The target is a Trp family transcriptional regulator from Corynebacterium, possibly just one domain of it: MTDYRAVMKLLVQQRSYRQIEQQLGCSHRTISRSNQVLRSLGIRTVDQVLALTDDELDELFVDGRSTGQGDFVPIDFDGGCQEVCV

The starting binder is a 124-residue nanobody (VHH): QVQLVESGGGLVQAGGSLKVSCAASGRTFGINVMAWFRQAPGKEREFVSGIIFERLTHYADSVKGRFTISRDNTKNTVSLQMDSLKPEDTAVYYCAARDIRDLPPDPFGNLAYWGQGTQVTVSS

Computed backbone of the complex, before any changes:
Amino acid sequence: MTDYRAVMKLLVQQRSYRQIEQQLGCSHRTISRSNQVLRSLGIRTVDQVLALTDDELDELFVDGRSTGQGDFVPIDFDGGCQEVCV
Amino acid sequence: QVQLVESGGGLVQAGGSLKVSCAASGRTFGINVMAWFRQAPGKEREFVSGIIFERLTHYADSVKGRFTISRDNTKNTVSLQMDSLKPEDTAVYYCAARDIRDLPPDPFGNLAYWGQGTQVTVSS
């Protein structure tokens, strides 16, 4: 189970994606998604991360498409040669 | 599909207080980011204050300590209590909102829904 709190804590402590991948064994996509959520909330500190409730985290991460519907276009830079599969 | 209606604007003397409110209606599920912007004549619209969920509050430096944003989670309303008002606070105050899951790179950038505004006038 992805521990988004742990990822977000390391991000606000300015750990690089490589450091977070190595420490937590999570994917780049998970880290990027967590960073996008942090920016959308304006969260900068560990205390702010810890203040998020489980219900709030569930609402933020439940869809798997945290960038919205229009973001299907660029999300998959893993197939990222073409920004859209449509 | 979300309508925002501001109320509570008016004329007040410098040093006075005023509370403006914004009611959200329509398909409000997930509308957990709400903010106030203002626009004075001849100026660009500027951020005043915002609230995410019910407690993550943000303020422009020009209003910190004087304005307080709050949200009534049972009525889908957000309020801005404005104390120690100055003539330079005179503006049309706009309520704006977005879905929490839109995830913009700026918490209060590119908000999807906007009200028609309410005039606040502070006389000297």

The site on the target combines helical residues (Q36, V37, R39, S40, L41, A51, E56, E59 and L60) with loop residues (G42, I43, L52 and V62), offering hydrophobic side chains, acidic groups and backbone to hydrogen-bond with. Numbering runs sequentially along each chain and follows no antibody scheme. Every structure and binding outcome here is computed, and nothing has been measured. Each variant makes one replacement in the parent sequence, meaning the best binder so far.

N32M replaces a CDR1 asparagine that hydrogen-bonds to target E59. In our computational screen, it is predicted to leave binding about unchanged. The methionine only grazes E59, while binder P107 picks up contact with target G42. The original hydrogen bond seems dispensable, and the starting design remains the parent sequence.

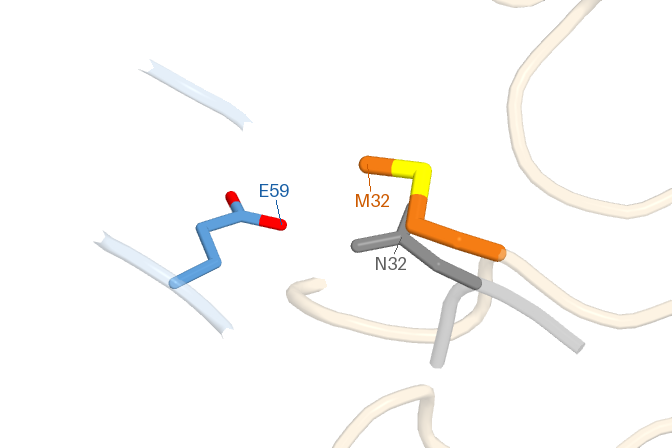
N32M beside target E59, with the old side chain in gray, the new one in orange and target residues in blue. Throughout, dashed lines are the polar contacts of just the one model drawn; some don't hold up in repeat predictions, and the text doesn't count them.

L56W changes a CDR2 leucine that just brushes target L52. Following this replacement, the modelled complex shows impaired binding. The tryptophan lies against target L41, I43, Q48 and L52, but the pose shifts. Despite new backbone hydrogen bonds from CDR3, binder R98 loses its bond to the target S40 backbone, and binder L103 leaves target Q36 and V37. Accommodating the large ring probably costs more than its packing returns.

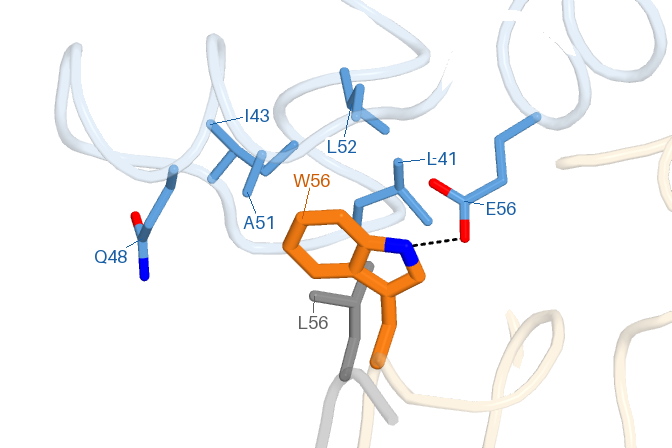
L56W with target L41, I43, Q48, A51, L52 and E56.

P105F replaces a CDR3 proline in marginal contact with target R39. This variant is predicted to lose affinity. The phenylalanine rests on target Q36 and its backbone bonds to target S40, but again binder R98 loses its backbone partner and binder L103 comes off target Q36 and V37. The ring appears to win its place at the expense of existing CDR3 contacts.

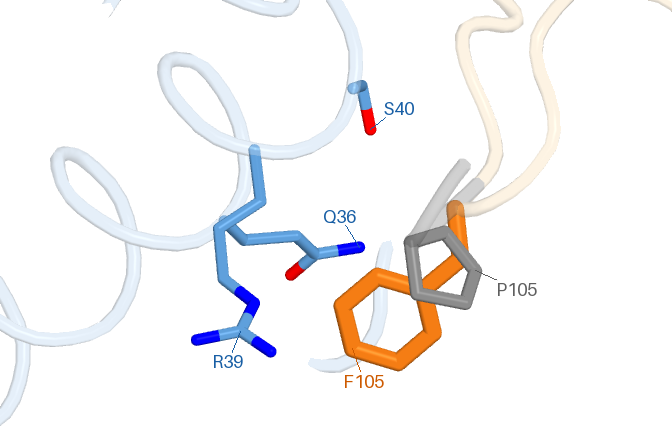
P105F with target Q36, R39 and S40.

R101F changes a CDR3 arginine that lightly touches target E59 and D63. The screen predicts essentially unchanged binding. The ring settles against E59 and some packing appears elsewhere, while the salt bridge from binder R55 to target E56 disappears, as does binder P107's contact with target S40. Gains and losses plausibly cancel.

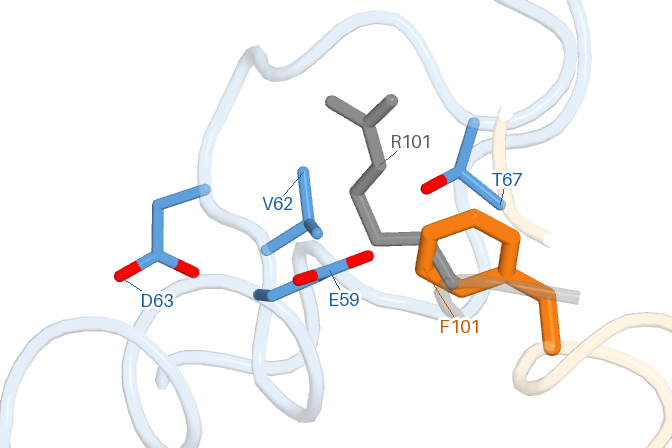
R101F with target E59, V62, D63 and T67.

P104N replaces a CDR3 proline at the fringe of target R39 and S40. The resulting complex shows similar predicted binding. Unlike proline, asparagine has a backbone NH to offer, and the backbone here now hydrogen-bonds to S40. Binder R98 also gains a bond to S40, and binder I100 reaches target L41, yet these additions bring no clear benefit.

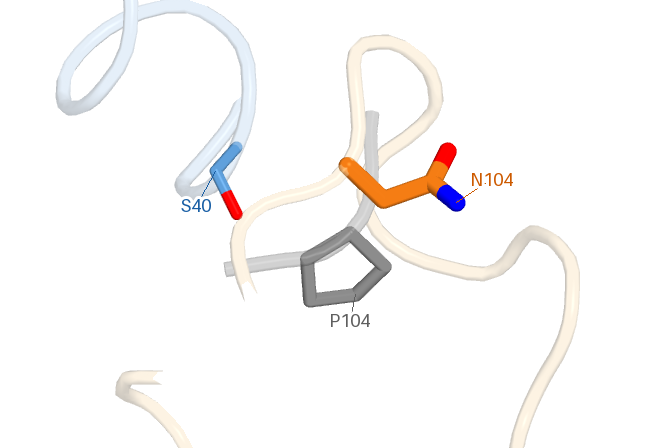
P104N beside target S40.

P105E puts an acid in place of the proline that skims target R39. The variant is expected to keep its affinity. Glutamate forms a salt bridge with R39, without the losses seen with phenylalanine. A charge pair at the edge of an interface may earn little, since both partners are already well served by water.

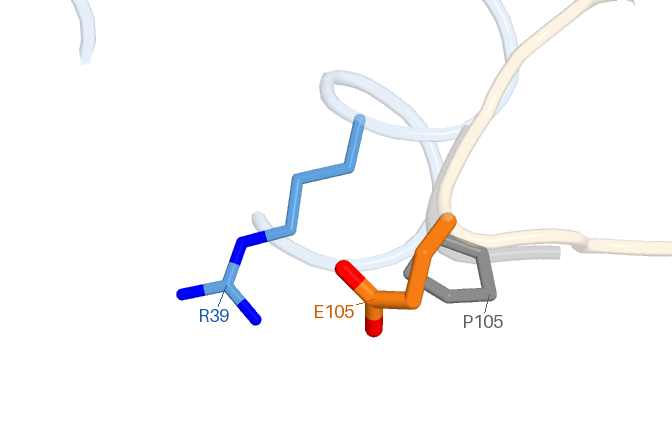
P105E beside target R39.

P104T replaces the proline lying loosely against target R39 and S40. It is predicted to make little difference to binding. The threonine's backbone bonds to S40, including a backbone-to-backbone link, and binder R98 and I100 gain the same contacts as with P104N. Both variants suggest that this position accepts small polar residues without rewarding them.

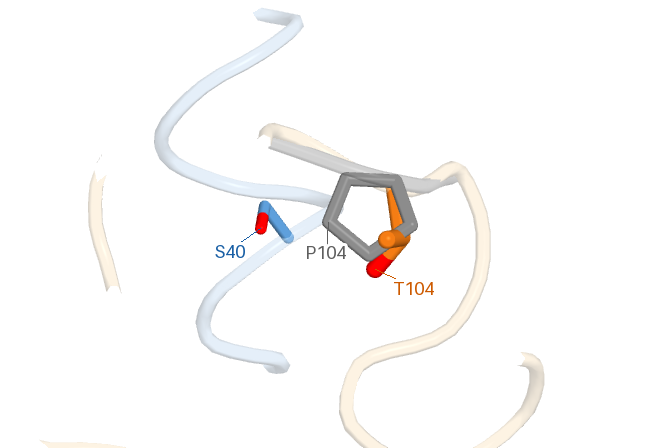
P104T beside target S40.

P107A changes a CDR3 proline that sits against target S40 and L41. Following the replacement, computed binding stays about level. Alanine retains only the L41 contact, and binder H58 gains a hydrogen bond to the L41 backbone. A small nonpolar side chain seems sufficient here.

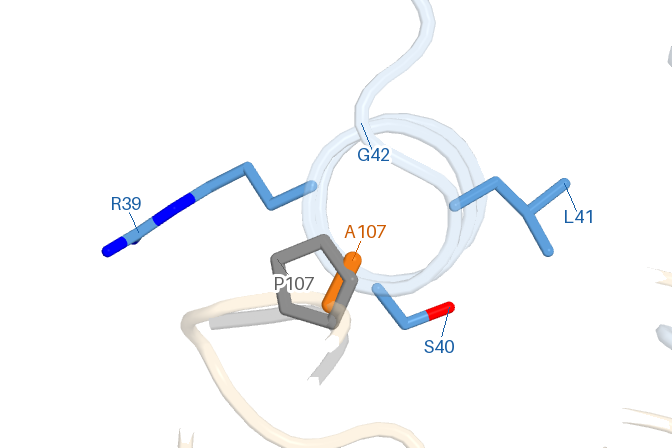
P107A with target R39, S40, L41 and G42.

P107K places lysine at the same position against target S40 and L41. This variant suffers a large predicted loss of affinity. No reliable pose emerges, so there are no contacts to interpret. Since alanine is tolerated, the likelier problem is fitting a long, charged chain beside the target's leucine, rather than losing the proline ring.

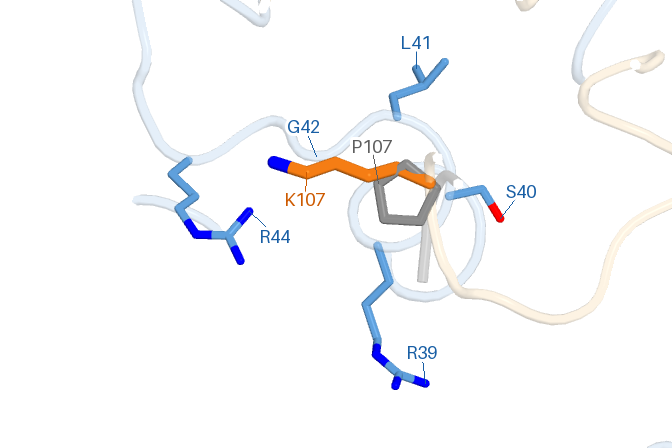
P107K with target R39, S40, L41, G42 and R44.

F53I replaces a CDR2 phenylalanine that rests on target E56 and L60. The screen predicts weaker binding. Isoleucine keeps E56 but loses L60, and the pose shifts, with binder I100 leaving target E59 and meeting target L41. The shorter, branched side chain probably cannot cover the surface that the flat ring spans.

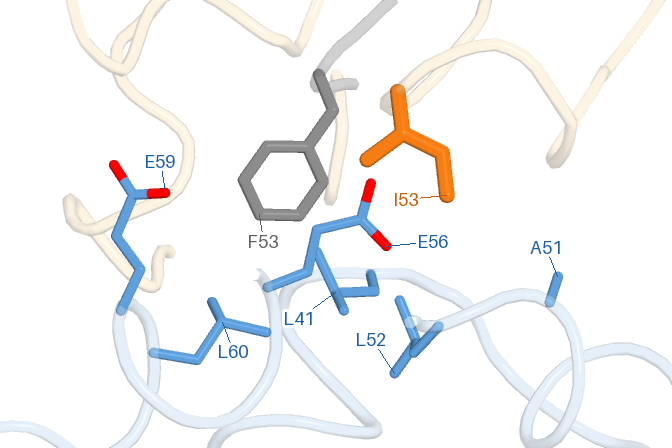
F53I with target L41, A51, L52, E56, E59 and L60.

L103V shortens a CDR3 leucine packed against target Q36, V37 and S40. The modelled complex shows much the same binding. Valine still reaches all of these residues, so leucine's extra length appears unnecessary.

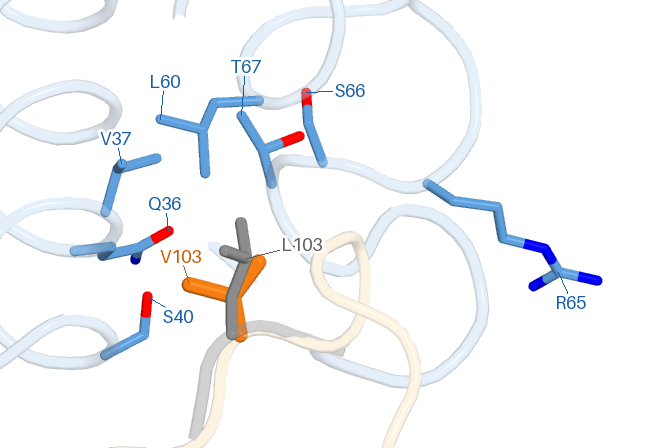
L103V with nearby target residues, including Q36, V37, S40 and L60.

L103D swaps that leucine, with its contacts to target Q36, V37 and S40, for an acid. The variant is predicted to hold its affinity. Aspartate gives up V37 but stays against Q36 and hydrogen-bonds to both Q36 and S40, while CDR2 gains some packing. This partly polar patch apparently accepts either hydrophobic contact or hydrogen bonds.

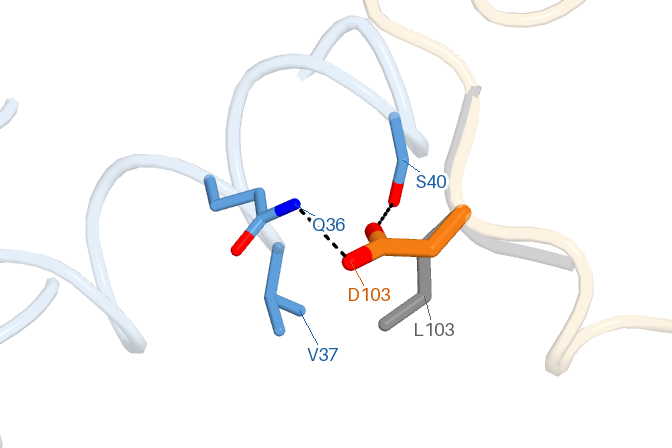
L103D with target Q36, V37 and S40, the old binder laid onto the new pose.

R98T replaces the CDR3 arginine that hydrogen-bonds to the backbone of target S40. In the screen, it is predicted to weaken binding sharply. The complex has no dependable pose. Threonine is probably too short to make that bond, which also disappears in L56W and P105F, although the arginine could be supporting the shape of CDR3 as well.

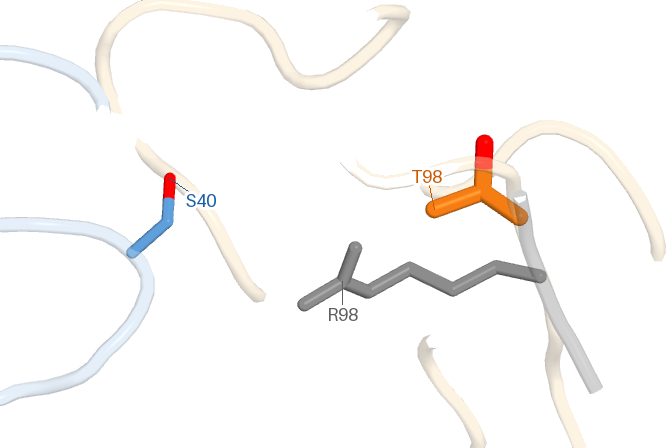
R98T beside target S40.

N32R changes the CDR1 asparagine that hydrogen-bonds to target E59. Following this replacement, the complex shows improved predicted binding. Arginine both lies along E59 and forms a salt bridge with it. Since uncharged methionine brings no gain, the benefit likely comes from combining reach with positive charge. N32R becomes the parent sequence.

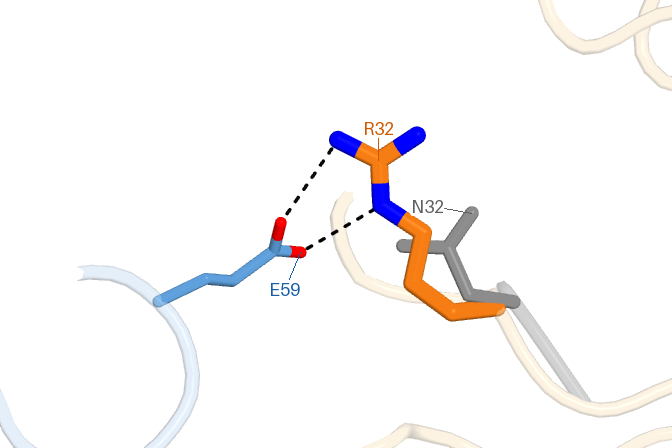
N32R beside target E59.

P107Q, made on the N32R parent, replaces the proline that contacts target S40 and L41. The variant loses affinity in the prediction. Glutamine touches target L41 and G42 but no longer S40. That loss alone is a poor explanation, because alanine also gives up S40. Together with lysine, the result suggests that long polar side chains suit this spot badly.

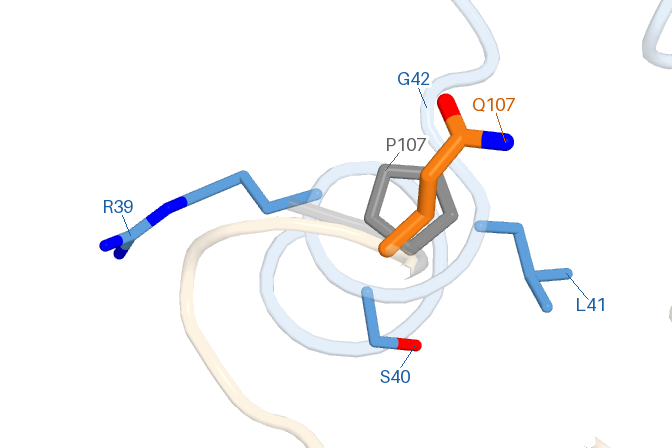
P107Q with target R39, S40, L41 and G42, the old binder laid onto the new pose.

R55H changes a CDR2 arginine that hydrogen-bonds to the target A51 backbone and forms a salt bridge with target E56. It is predicted to strengthen binding. Histidine packs against both residues and hydrogen-bonds to E56, and binder F53 now also reaches target L52. A compact ring that fits closely seems worth more here than the flexible arginine's charge pair. The parent sequence is now N32R/R55H.

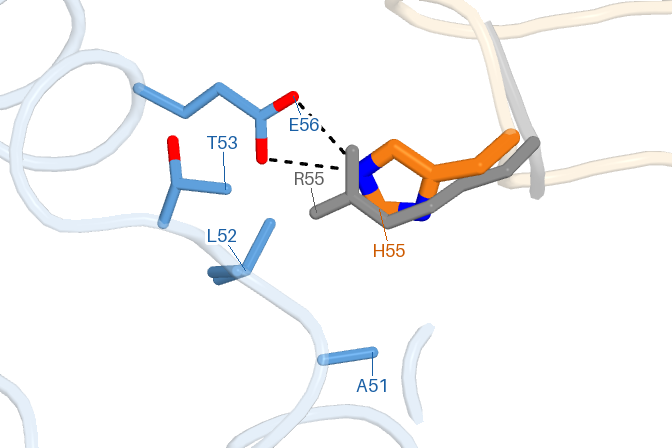
R55H with target A51, L52, T53 and E56.

H58Y replaces a CDR2 histidine that only skims target L41 and G42. With this change, the modelled complex shows better binding. Tyrosine hydrogen-bonds to the L41 backbone, probably because its hydroxyl extends far enough to turn a loose approach into a steady contact. It is carried forward, making the parent sequence N32R/R55H/H58Y.

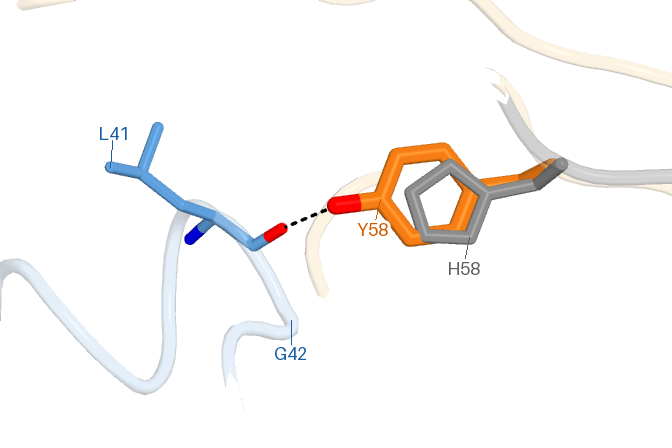
H58Y with target L41 and G42.

F29L changes a CDR1 phenylalanine that makes no consistent contact with the target. The variant is expected to retain its affinity. Leucine does not engage the target either, as fits a position outside the interface, and the parent sequence stays as it is.

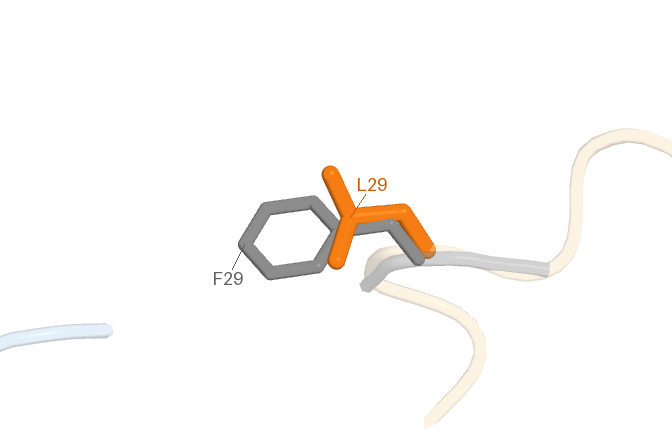
F29L, with no target residue close enough to be drawn.

F53M replaces the CDR2 phenylalanine, which in this parent covers target L52, E56 and L60. The screen predicts a drop in binding strength. Methionine touches target E56, E59 and L60 but loses L52, and neighbouring binder H55 loses both its packing and its hydrogen bond with E56. As with isoleucine, a hydrophobic side chain alone falls short, suggesting that the ring's shape matters and may help position its neighbours.

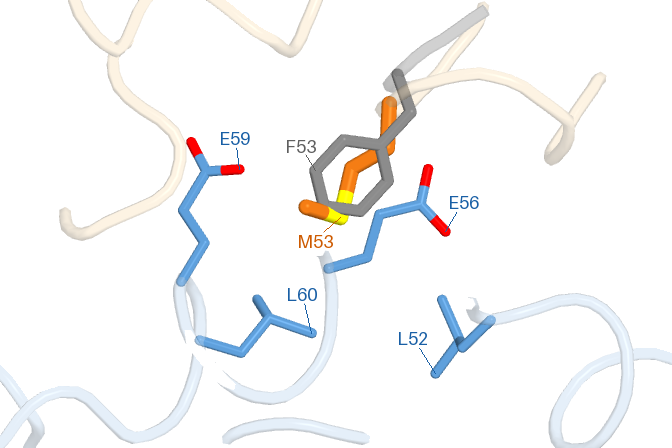
F53M with target L52, E56, E59 and L60.

The best design overall is N32R/R55H/H58Y, which has a confidently modelled interface and is predicted to bind far better than the starting nanobody: QVQLVESGGGLVQAGGSLKVSCAASGRTFGIRVMAWFRQAPGKEREFVSGIIFEHLTYYADSVKGRFTISRDNTKNTVSLQMDSLKPEDTAVYYCAARDIRDLPPDPFGNLAYWGQGTQVTVSS

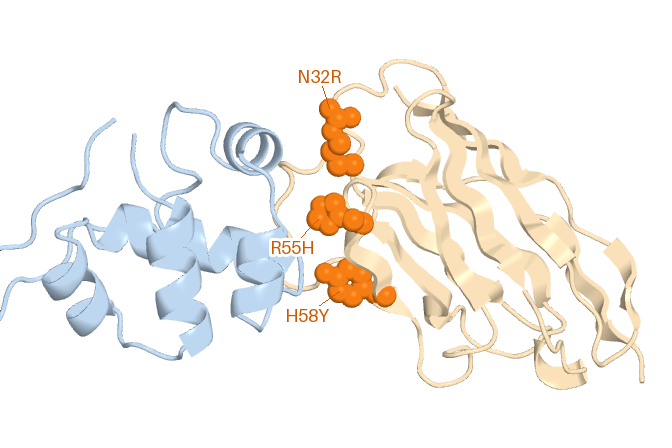
The whole final complex, with the target in pale blue, the binder in pale orange and the side chains that differ from the start as orange spheres.

For this target, the predictions favor a binder that engages both the S40–G42 stretch and the surface around E56, E59 and L60. On the first, they favor arginine at binder position 98 and tyrosine at 58, bonding to the backbones of target S40 and L41 respectively, with a compact nonpolar residue such as proline or alanine at 107. On the second, they favor arginine at binder position 32 against target E59, histidine at 55 against target A51 and E56, and phenylalanine at 53 across target L52, E56 and L60. Binder I52 and I100 add packing on target L41 and on E59 and L60 respectively, though neither is varied here.

Binder positions 29, 101, 103 and 104 tolerate the replacements tried, with no clear predicted gain. The predictions argue against shortening binder R98, giving up the ring at 53, placing long polar or charged side chains at 107, and adding bulky aromatics at 56 or 105, where new contacts come at the cost of those CDR3 already makes.